# Mutating a nanobody against a DUF5659 protein

The target, a DUF5659 domain-containing protein from the Parcubacteria group (possibly one domain of it): MDKNKYFRTANFYAACYLFSRGLELVGINKDNPQKCEFVFIDIPEREILLAAFNFGKENSPEMMVDFRKAVLAIRTLKDKLYQP

The starting nanobody: QVQLVETGGGLVQAGGSLRLSCVASGGVSGIYTVGWFRQAPGKERDFVAGIALRAGKLYYQDSVKGRFTISRDNAKNTVYLQMNSLKPEDTAVYYCKANYYETDGVLTDREVWGRGTLVTVSS

Here is the predicted structure of the unmutated complex.
Amino acid sequence: MDKNKYFRTANFYAACYLFSRGLELVGINKDNPQKCEFVFIDIPEREILLAAFNFGKENSPEMMVDFRKAVLAIRTLKDKLYQP
Amino acid sequence: QVQLVETGGGLVQAGGSLRLSCVASGGVSGIYTVGWFRQAPGKERDFVAGIALRAGKLYYQDSVKGRFTISRDNAKNTVYLQMNSLKPEDTAVYYCKANYYETDGVLTDREVWGRGTLVTVSS
Repeated sequence: MDKNKYFRTANFYAACYLFSRGLELVGINKDNPQKCEFVFIDIPEREILLAAFNFGKENSPEMMVDFRKAVLAIRTLKDKLYQP
Repeated sequence: QVQLVETGGGLVQAGGSLRLSCVASGGVSGIYTVGWFRQAPGKERDFVAGIALRAGKLYYQDSVKGRFTISRDNAKNTVYLQMNSLKPEDTAVYYCKANYYETDGVLTDREVWGRGTLVTVSS
């Protein structure tokens, strides 16, 4: 088992990418409302996914996401960000 | 917490070589990616090369592939960019960027940039 079950990021577009690639969003940490953190259940692949997000070429397999999933990610994360 | 310092920039003639260094200090064990970016005057900051440290996976922009090589020396907490066959269009300020985890029980992603080093390639 482990003590590092969750991964947090304040980067909205990185969070949208992770959501689109199938990571489970469990919530948003709003302790600092000017730097909200998206909280995911972590998986082993997350680190290489973020490397692909940061460094990957356009149209590489790692960068490809279903457009409908990307739209859902943007809507879902924005809705949760603006919930009281 | 993590700090990055770039060195190795300077003036070089086209066709020449330079090696840039990105030296990390602070909580270096939490760093999981390092990338080199560059910004020419009037342009946006563009990706050049990157490394995912645990997987050892290397990334290159197409325009530098075959000419530039990213590598690391873990004993010195340093990532290098070896730049060969330099062209005037490589002229830019080169920045390194690291992503790292804070040391608490929850993995919180952080990023840090260096201050940059100027590379000028004369024709």

The site has two parts. Binder CDR1, CDR2 and framework residues cover a largely helical target surface around E47, L50, A51 and F55. Binder CDR3 pairs with the target strand around R8 and also reaches the helix.

All structures and changes in binding here are computed rather than measured. Numbering is sequential along each chain, not by antibody convention. Mutations are made in the baseline, the best binder design so far.

## Y59W

Problem: Binder Y59, in CDR2, rests on target A51 and F55. What verdict would you give Y59W?

Solution: Favourable; predicted binding goes up, and this becomes the baseline. W59 keeps both contacts and hydrogen-bonds to target E62. The indole probably suits a nonpolar patch with an acidic edge.

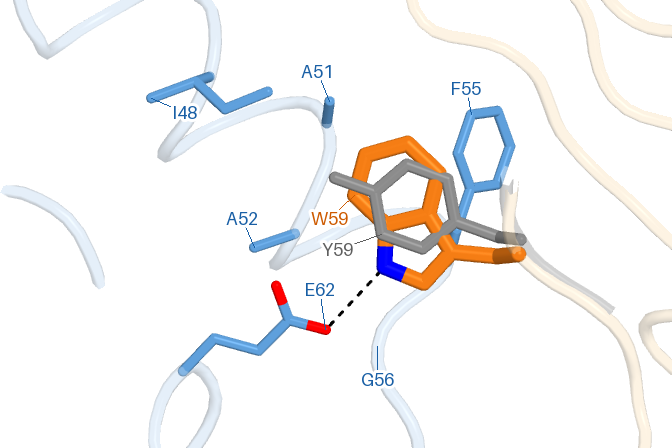
Y59W, with the old side chain gray, the new one orange, and target residues including A51, F55 and E62 blue. Throughout, dashed lines are the polar contacts of just the one model drawn; the discussion ignores those that don't recur across predictions.

## N99V+T108Q+D109G

Problem: In binder CDR3, N99 hydrogen-bonds to target N54, T108 touches target R8, and D109 contacts target F7 and T9 while pairing with R8's backbone. Would you expect N99V+T108Q+D109G to destabilise the complex?

Solution: Yes, severe destabilisation is predicted, and the baseline stays. No reliable pose emerges. Valine cannot make the side-chain hydrogen bond and glycine may loosen the strand, but neither effect is isolated.

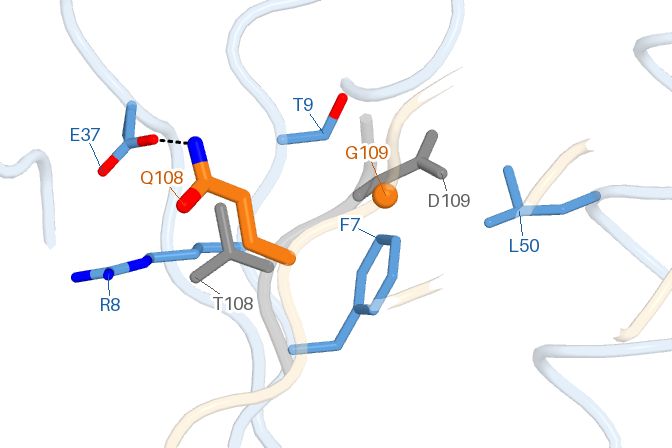
D109G and T108Q beside target F7, R8 and T9.

## G35Y+N99Y

Problem: Binder G35, in CDR1, grazes target F55, while binder N99 bonds to target N54. Might G35Y+N99Y bind more poorly?

Solution: Yes, far poorer binding is expected, so both are dropped. The complex cannot be modelled confidently; two added rings may overcrowd the interface.

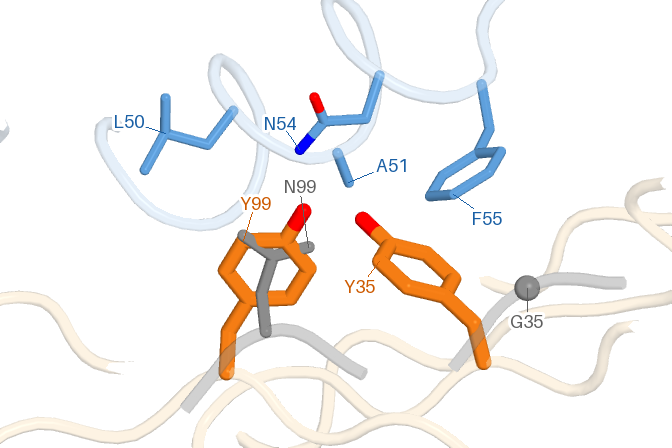
G35Y+N99Y near target N54 and F55.

## G50S

Problem: Binder G50, in CDR2, only brushes target F55. What is your verdict on G50S?

Solution: Unfavourable; predicted binding goes down, so glycine stays. Serine contacts target F55 and hydrogen-bonds to its backbone, but binder W59 loses target F55 and E62. Even a small side chain seems to shift the fit.

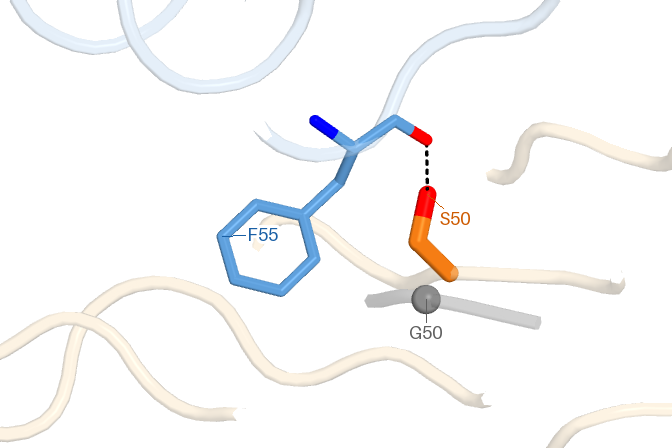
G50S against target F55.

## T33L+W59Y

Problem: Binder T33, in CDR1, and W59 both touch target A51 and F55; W59 also bonds to target E62. Would T33L+W59Y destabilise the complex?

Solution: No, predicted stability is about the same, and the baseline stays. L33 adds target L50 and hydrogen bonds appear elsewhere, while target E62 loses its bonds to binder positions 57 and 59. Gains and losses may cancel.

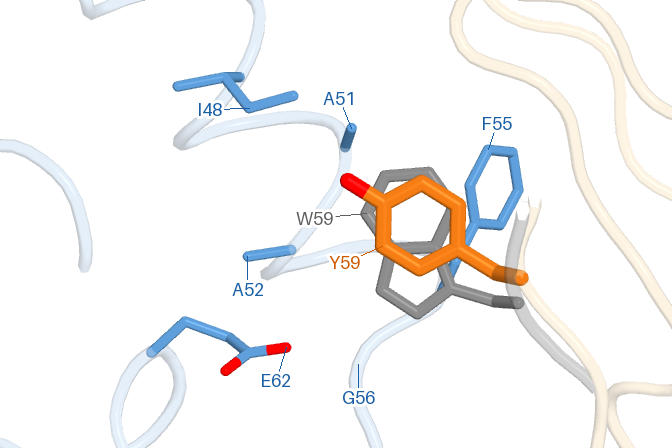
W59Y near target A51, F55 and E62.

## K57I+W59Y+L107T

Problem: Binder K57, in CDR2, touches target I48 and forms a salt bridge with target E62, also W59's partner. Binder L107, in CDR3, pairs with target R8's backbone. Might K57I+W59Y+L107T bind more poorly?

Solution: Yes, poorer binding is expected, and the variant is discarded. I57 retains target I48 and T107 adds target F7, but both bonds to E62 vanish. That loss may contribute, though the previous variant tolerates it.

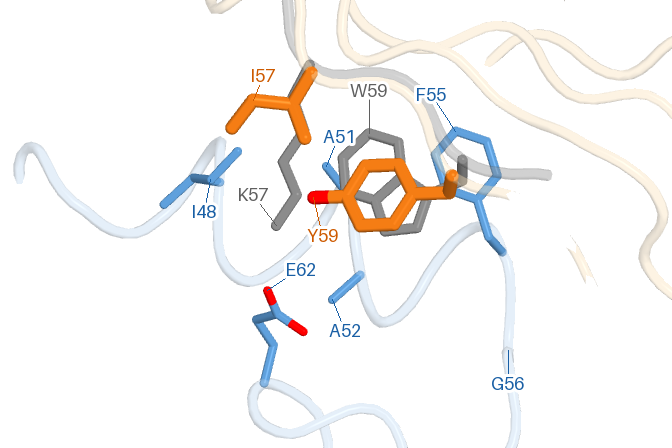
W59Y and K57I beside target I48, F55 and E62.

## L107W

Problem: Binder L107 holds target R8 through a backbone hydrogen bond. How would you judge L107W?

Solution: Unfavourable; predicted binding falls, so leucine stays. Tryptophan keeps that bond and reaches target N4. These contacts do not explain the decline.

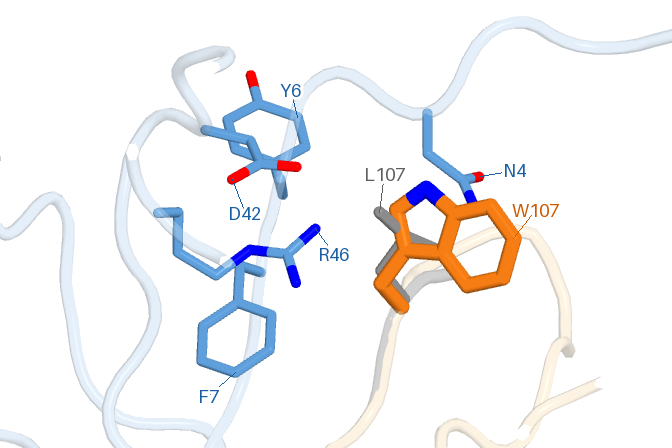
L107W near target N4, Y6 and F7.

## K97R

Problem: Binder K97, in CDR3, scarcely reaches target N54. Would you expect K97R to destabilise the complex?

Solution: No, modelled stability is essentially unchanged, and lysine stays. Arginine hydrogen-bonds to N54, perhaps only repaying the cost of desolvating and ordering a flexible side chain.

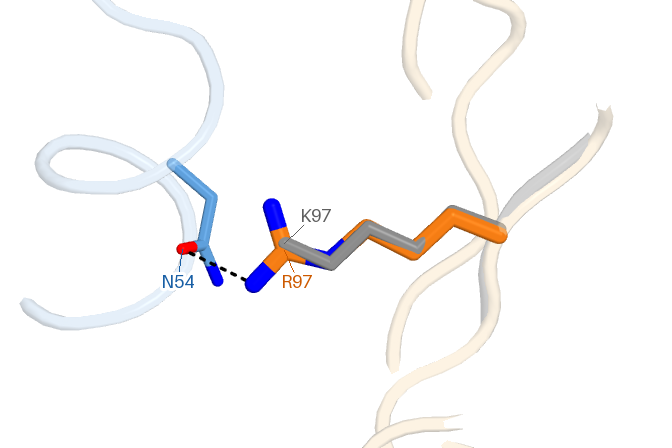
K97R beside target N54.

## G50F+R54D

Problem: In binder CDR2, G50 grazes target F55 and R54 forms a salt bridge with target E47. Might G50F+R54D bind more poorly?

Solution: Yes, much poorer binding is expected, and neither is kept. No dependable pose is found. Phenylalanine could collide with F55, and aspartate could repel E47.

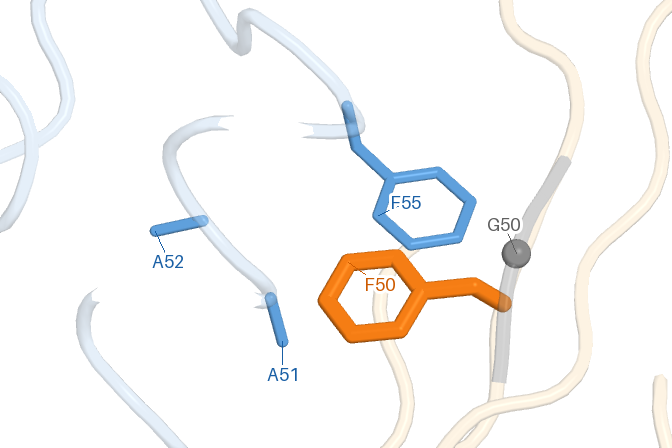
G50F near target A51, A52 and F55.

## Y32V+T108S

Problem: Binder Y32, in CDR1, lies across target E47 and L50; binder T108 touches target R8. What verdict does Y32V+T108S earn?

Solution: Unfavourable; predicted binding drops, and the baseline stands. S108 hydrogen-bonds to target R8 and E37, but V32 loses L50. The polar gains may not replace the ring's packing.

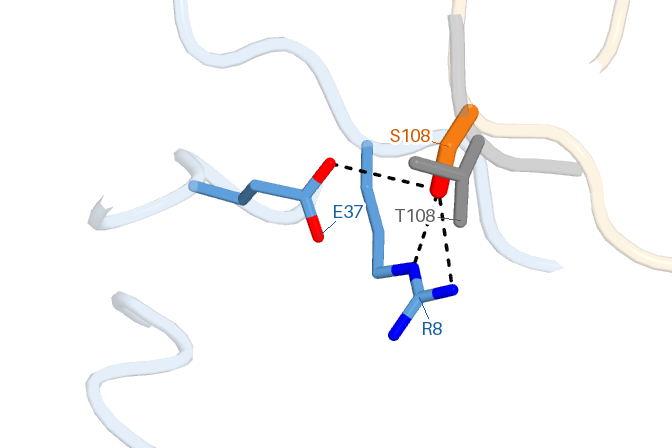
T108S beside target R8 and E37.

## Y32W+G50R+Y101T

Problem: Binder Y32 covers target E47 and L50, and binder G50 skims target F55. Binder Y101, in CDR3, contacts target F7, R46 and E47, hydrogen-bonding to the latter two. Would Y32W+G50R+Y101T destabilise the complex?

Solution: Yes, strong destabilisation is predicted, and the variant is dropped. Without a trustworthy pose, crowding at binder position 50 and lost aromatic packing at 101 are only plausible causes.

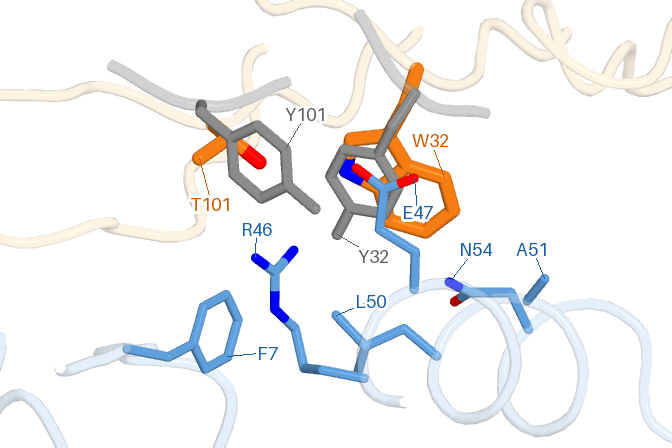
Y32W and Y101T near target F7, R46, E47 and L50.

## Y32K

Problem: The ring of binder Y32 meets target E47 and L50. Might Y32K bind more poorly?

Solution: Yes, far poorer binding is expected, so tyrosine stays. Lysine loses L50 and hardly meets E47, while binder Y101 loses its bond to E47. Packing apparently matters more here than complementary charge.

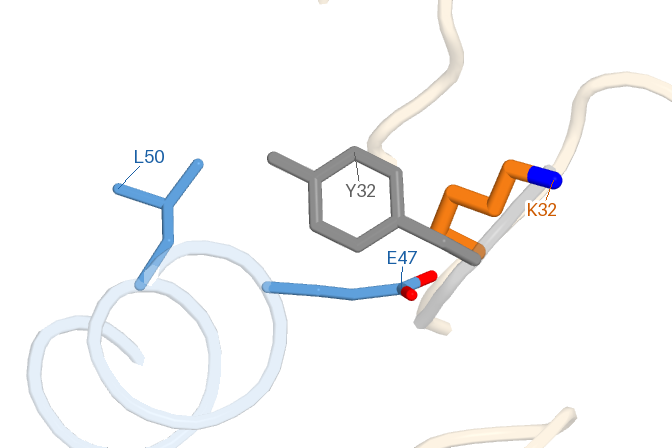
Y32K beside target E47 and L50.

## T33G+R54E

Problem: Binder T33 touches target A51 and F55, and binder R54 pairs with target E47. What verdict would you give T33G+R54E?

Solution: Very unfavourable; predicted binding falls sharply, and neither is kept. G33 only grazes F55, E54 sits near the like-charged E47, and binder W59 and Y101 lose bonds to target E62 and E47, respectively. Repulsion is a likely contributor, though it is not tested alone.

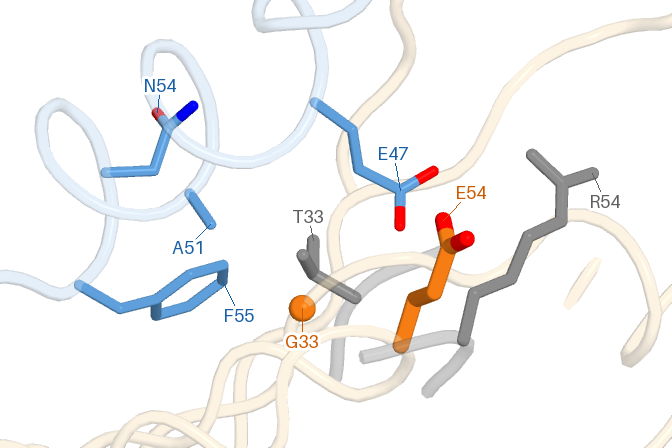
T33G+R54E near target E47, A51 and F55.

## Y32H+L107M+T108E

Problem: Binder Y32 contacts target E47 and L50, while binder L107 and T108 engage target R8. Would you expect Y32H+L107M+T108E to destabilise the complex?

Solution: Yes, the predicted loss is large, and the baseline stands. H32 loses L50, and M107 adds target F7. E108 forms a salt bridge with target K35 but approaches target E37, which loses its bridge to binder R110. Lost packing and repulsion may both contribute.

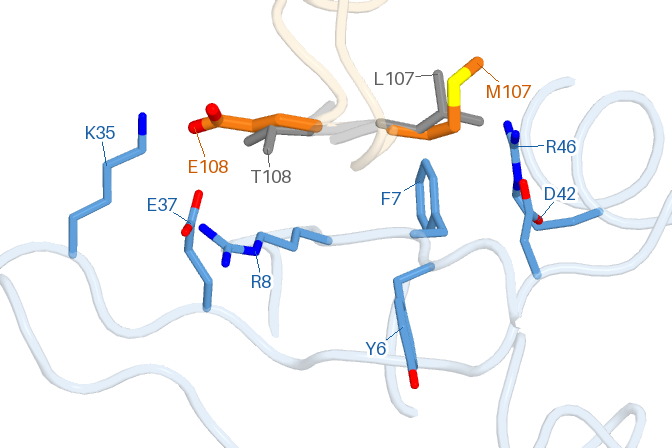
L107M and T108E near target F7, R8, K35 and E37.

## N99H+Y101F

Problem: Binder N99 bonds to target N54; binder Y101 touches target F7 and bonds to target R46 and E47. Might N99H+Y101F bind more poorly?

Solution: No; it is predicted to bind better and becomes the baseline. H99 keeps the N54 bond and adds packing there. F101 gives up tyrosine's hydrogen bonds and sits against target F7, R46 and L50. Improved packing at either position could explain the gain.

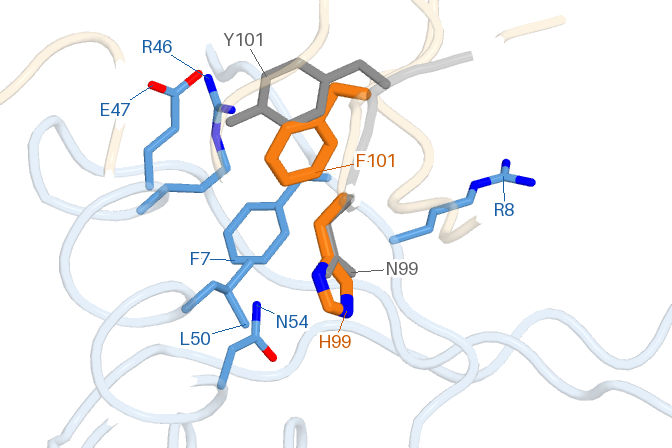
N99H+Y101F beside target F7, R46, L50 and N54.

## T33A+F101W+D104G

Problem: Binder T33 touches target A51 and F55, and binder F101 touches target F7, R46 and L50. Binder D104, in CDR3, has no consistent partner. What is your verdict on T33A+F101W+D104G?

Solution: Favourable; predicted binding rises, and all three are kept. W101 retains its neighbours and hydrogen-bonds to target E47, A33 keeps only F55, and G104 remains unengaged. Binder W59 adds target I48 and A52, although binder H99 loses its hydrogen bond. The new indole plausibly combines packing with polar contact, but no mutation can be credited alone.

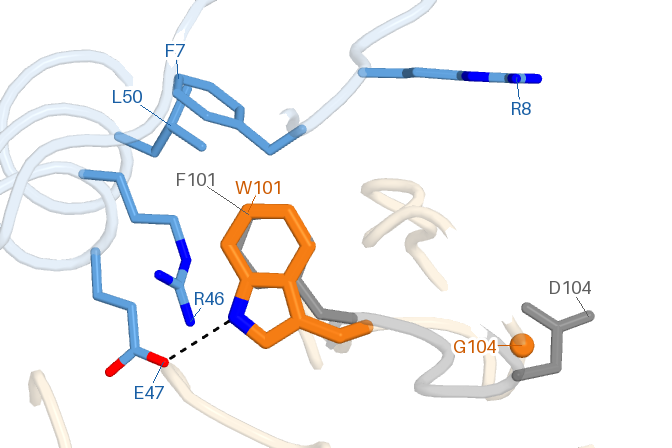
F101W and D104G with target F7, R46, E47 and L50.

## Final design: T33A+Y59W+N99H+Y101W+D104G

The best design overall: QVQLVETGGGLVQAGGSLRLSCVASGGVSGIYAVGWFRQAPGKERDFVAGIALRAGKLWYQDSVKGRFTISRDNAKNTVYLQMNSLKPEDTAVYYCKAHYWETGGVLTDREVWGRGTLVTVSS

It is predicted to bind far better than the starting nanobody, with a confidently modelled interface.

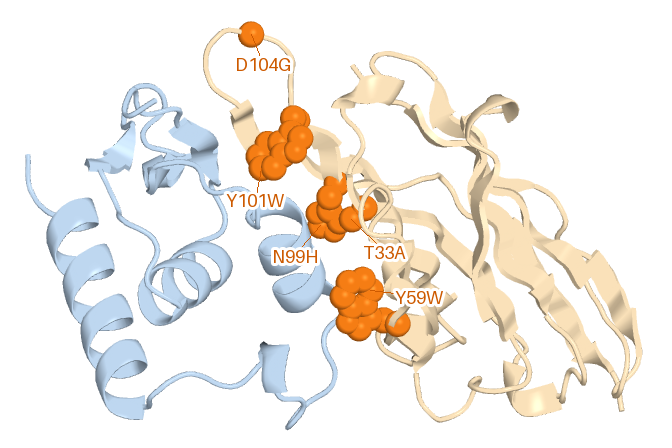
The final complex, with the target pale blue, the binder pale orange and side chains that differ from the start as orange spheres.

## What this target wants

The predictions favour aromatic side chains along the target helix: binder Y32 over target E47 and L50, binder W101 among target F7, R46, E47 and L50, and binder F37, F47 and W59 around target F55. Histidine fits at binder position 99, and position 33 accepts threonine, alanine or leucine in the combinations tried.

They also favour retaining the backbone pairing of binder L107 and D109 with target R8, and the salt bridges from binder R54, K57 and R110 to target E47, E62 and E37, respectively.

In the binder, they argue against replacing G50 or Y32 and against tryptophan at 107. Acids at 54 or 108, tyrosines at 35 and 99, and glycine at 109 look risky too, though that evidence comes only from combined mutations. An added hydrogen bond is no guarantee of better predicted binding, especially when it disturbs the surrounding packing.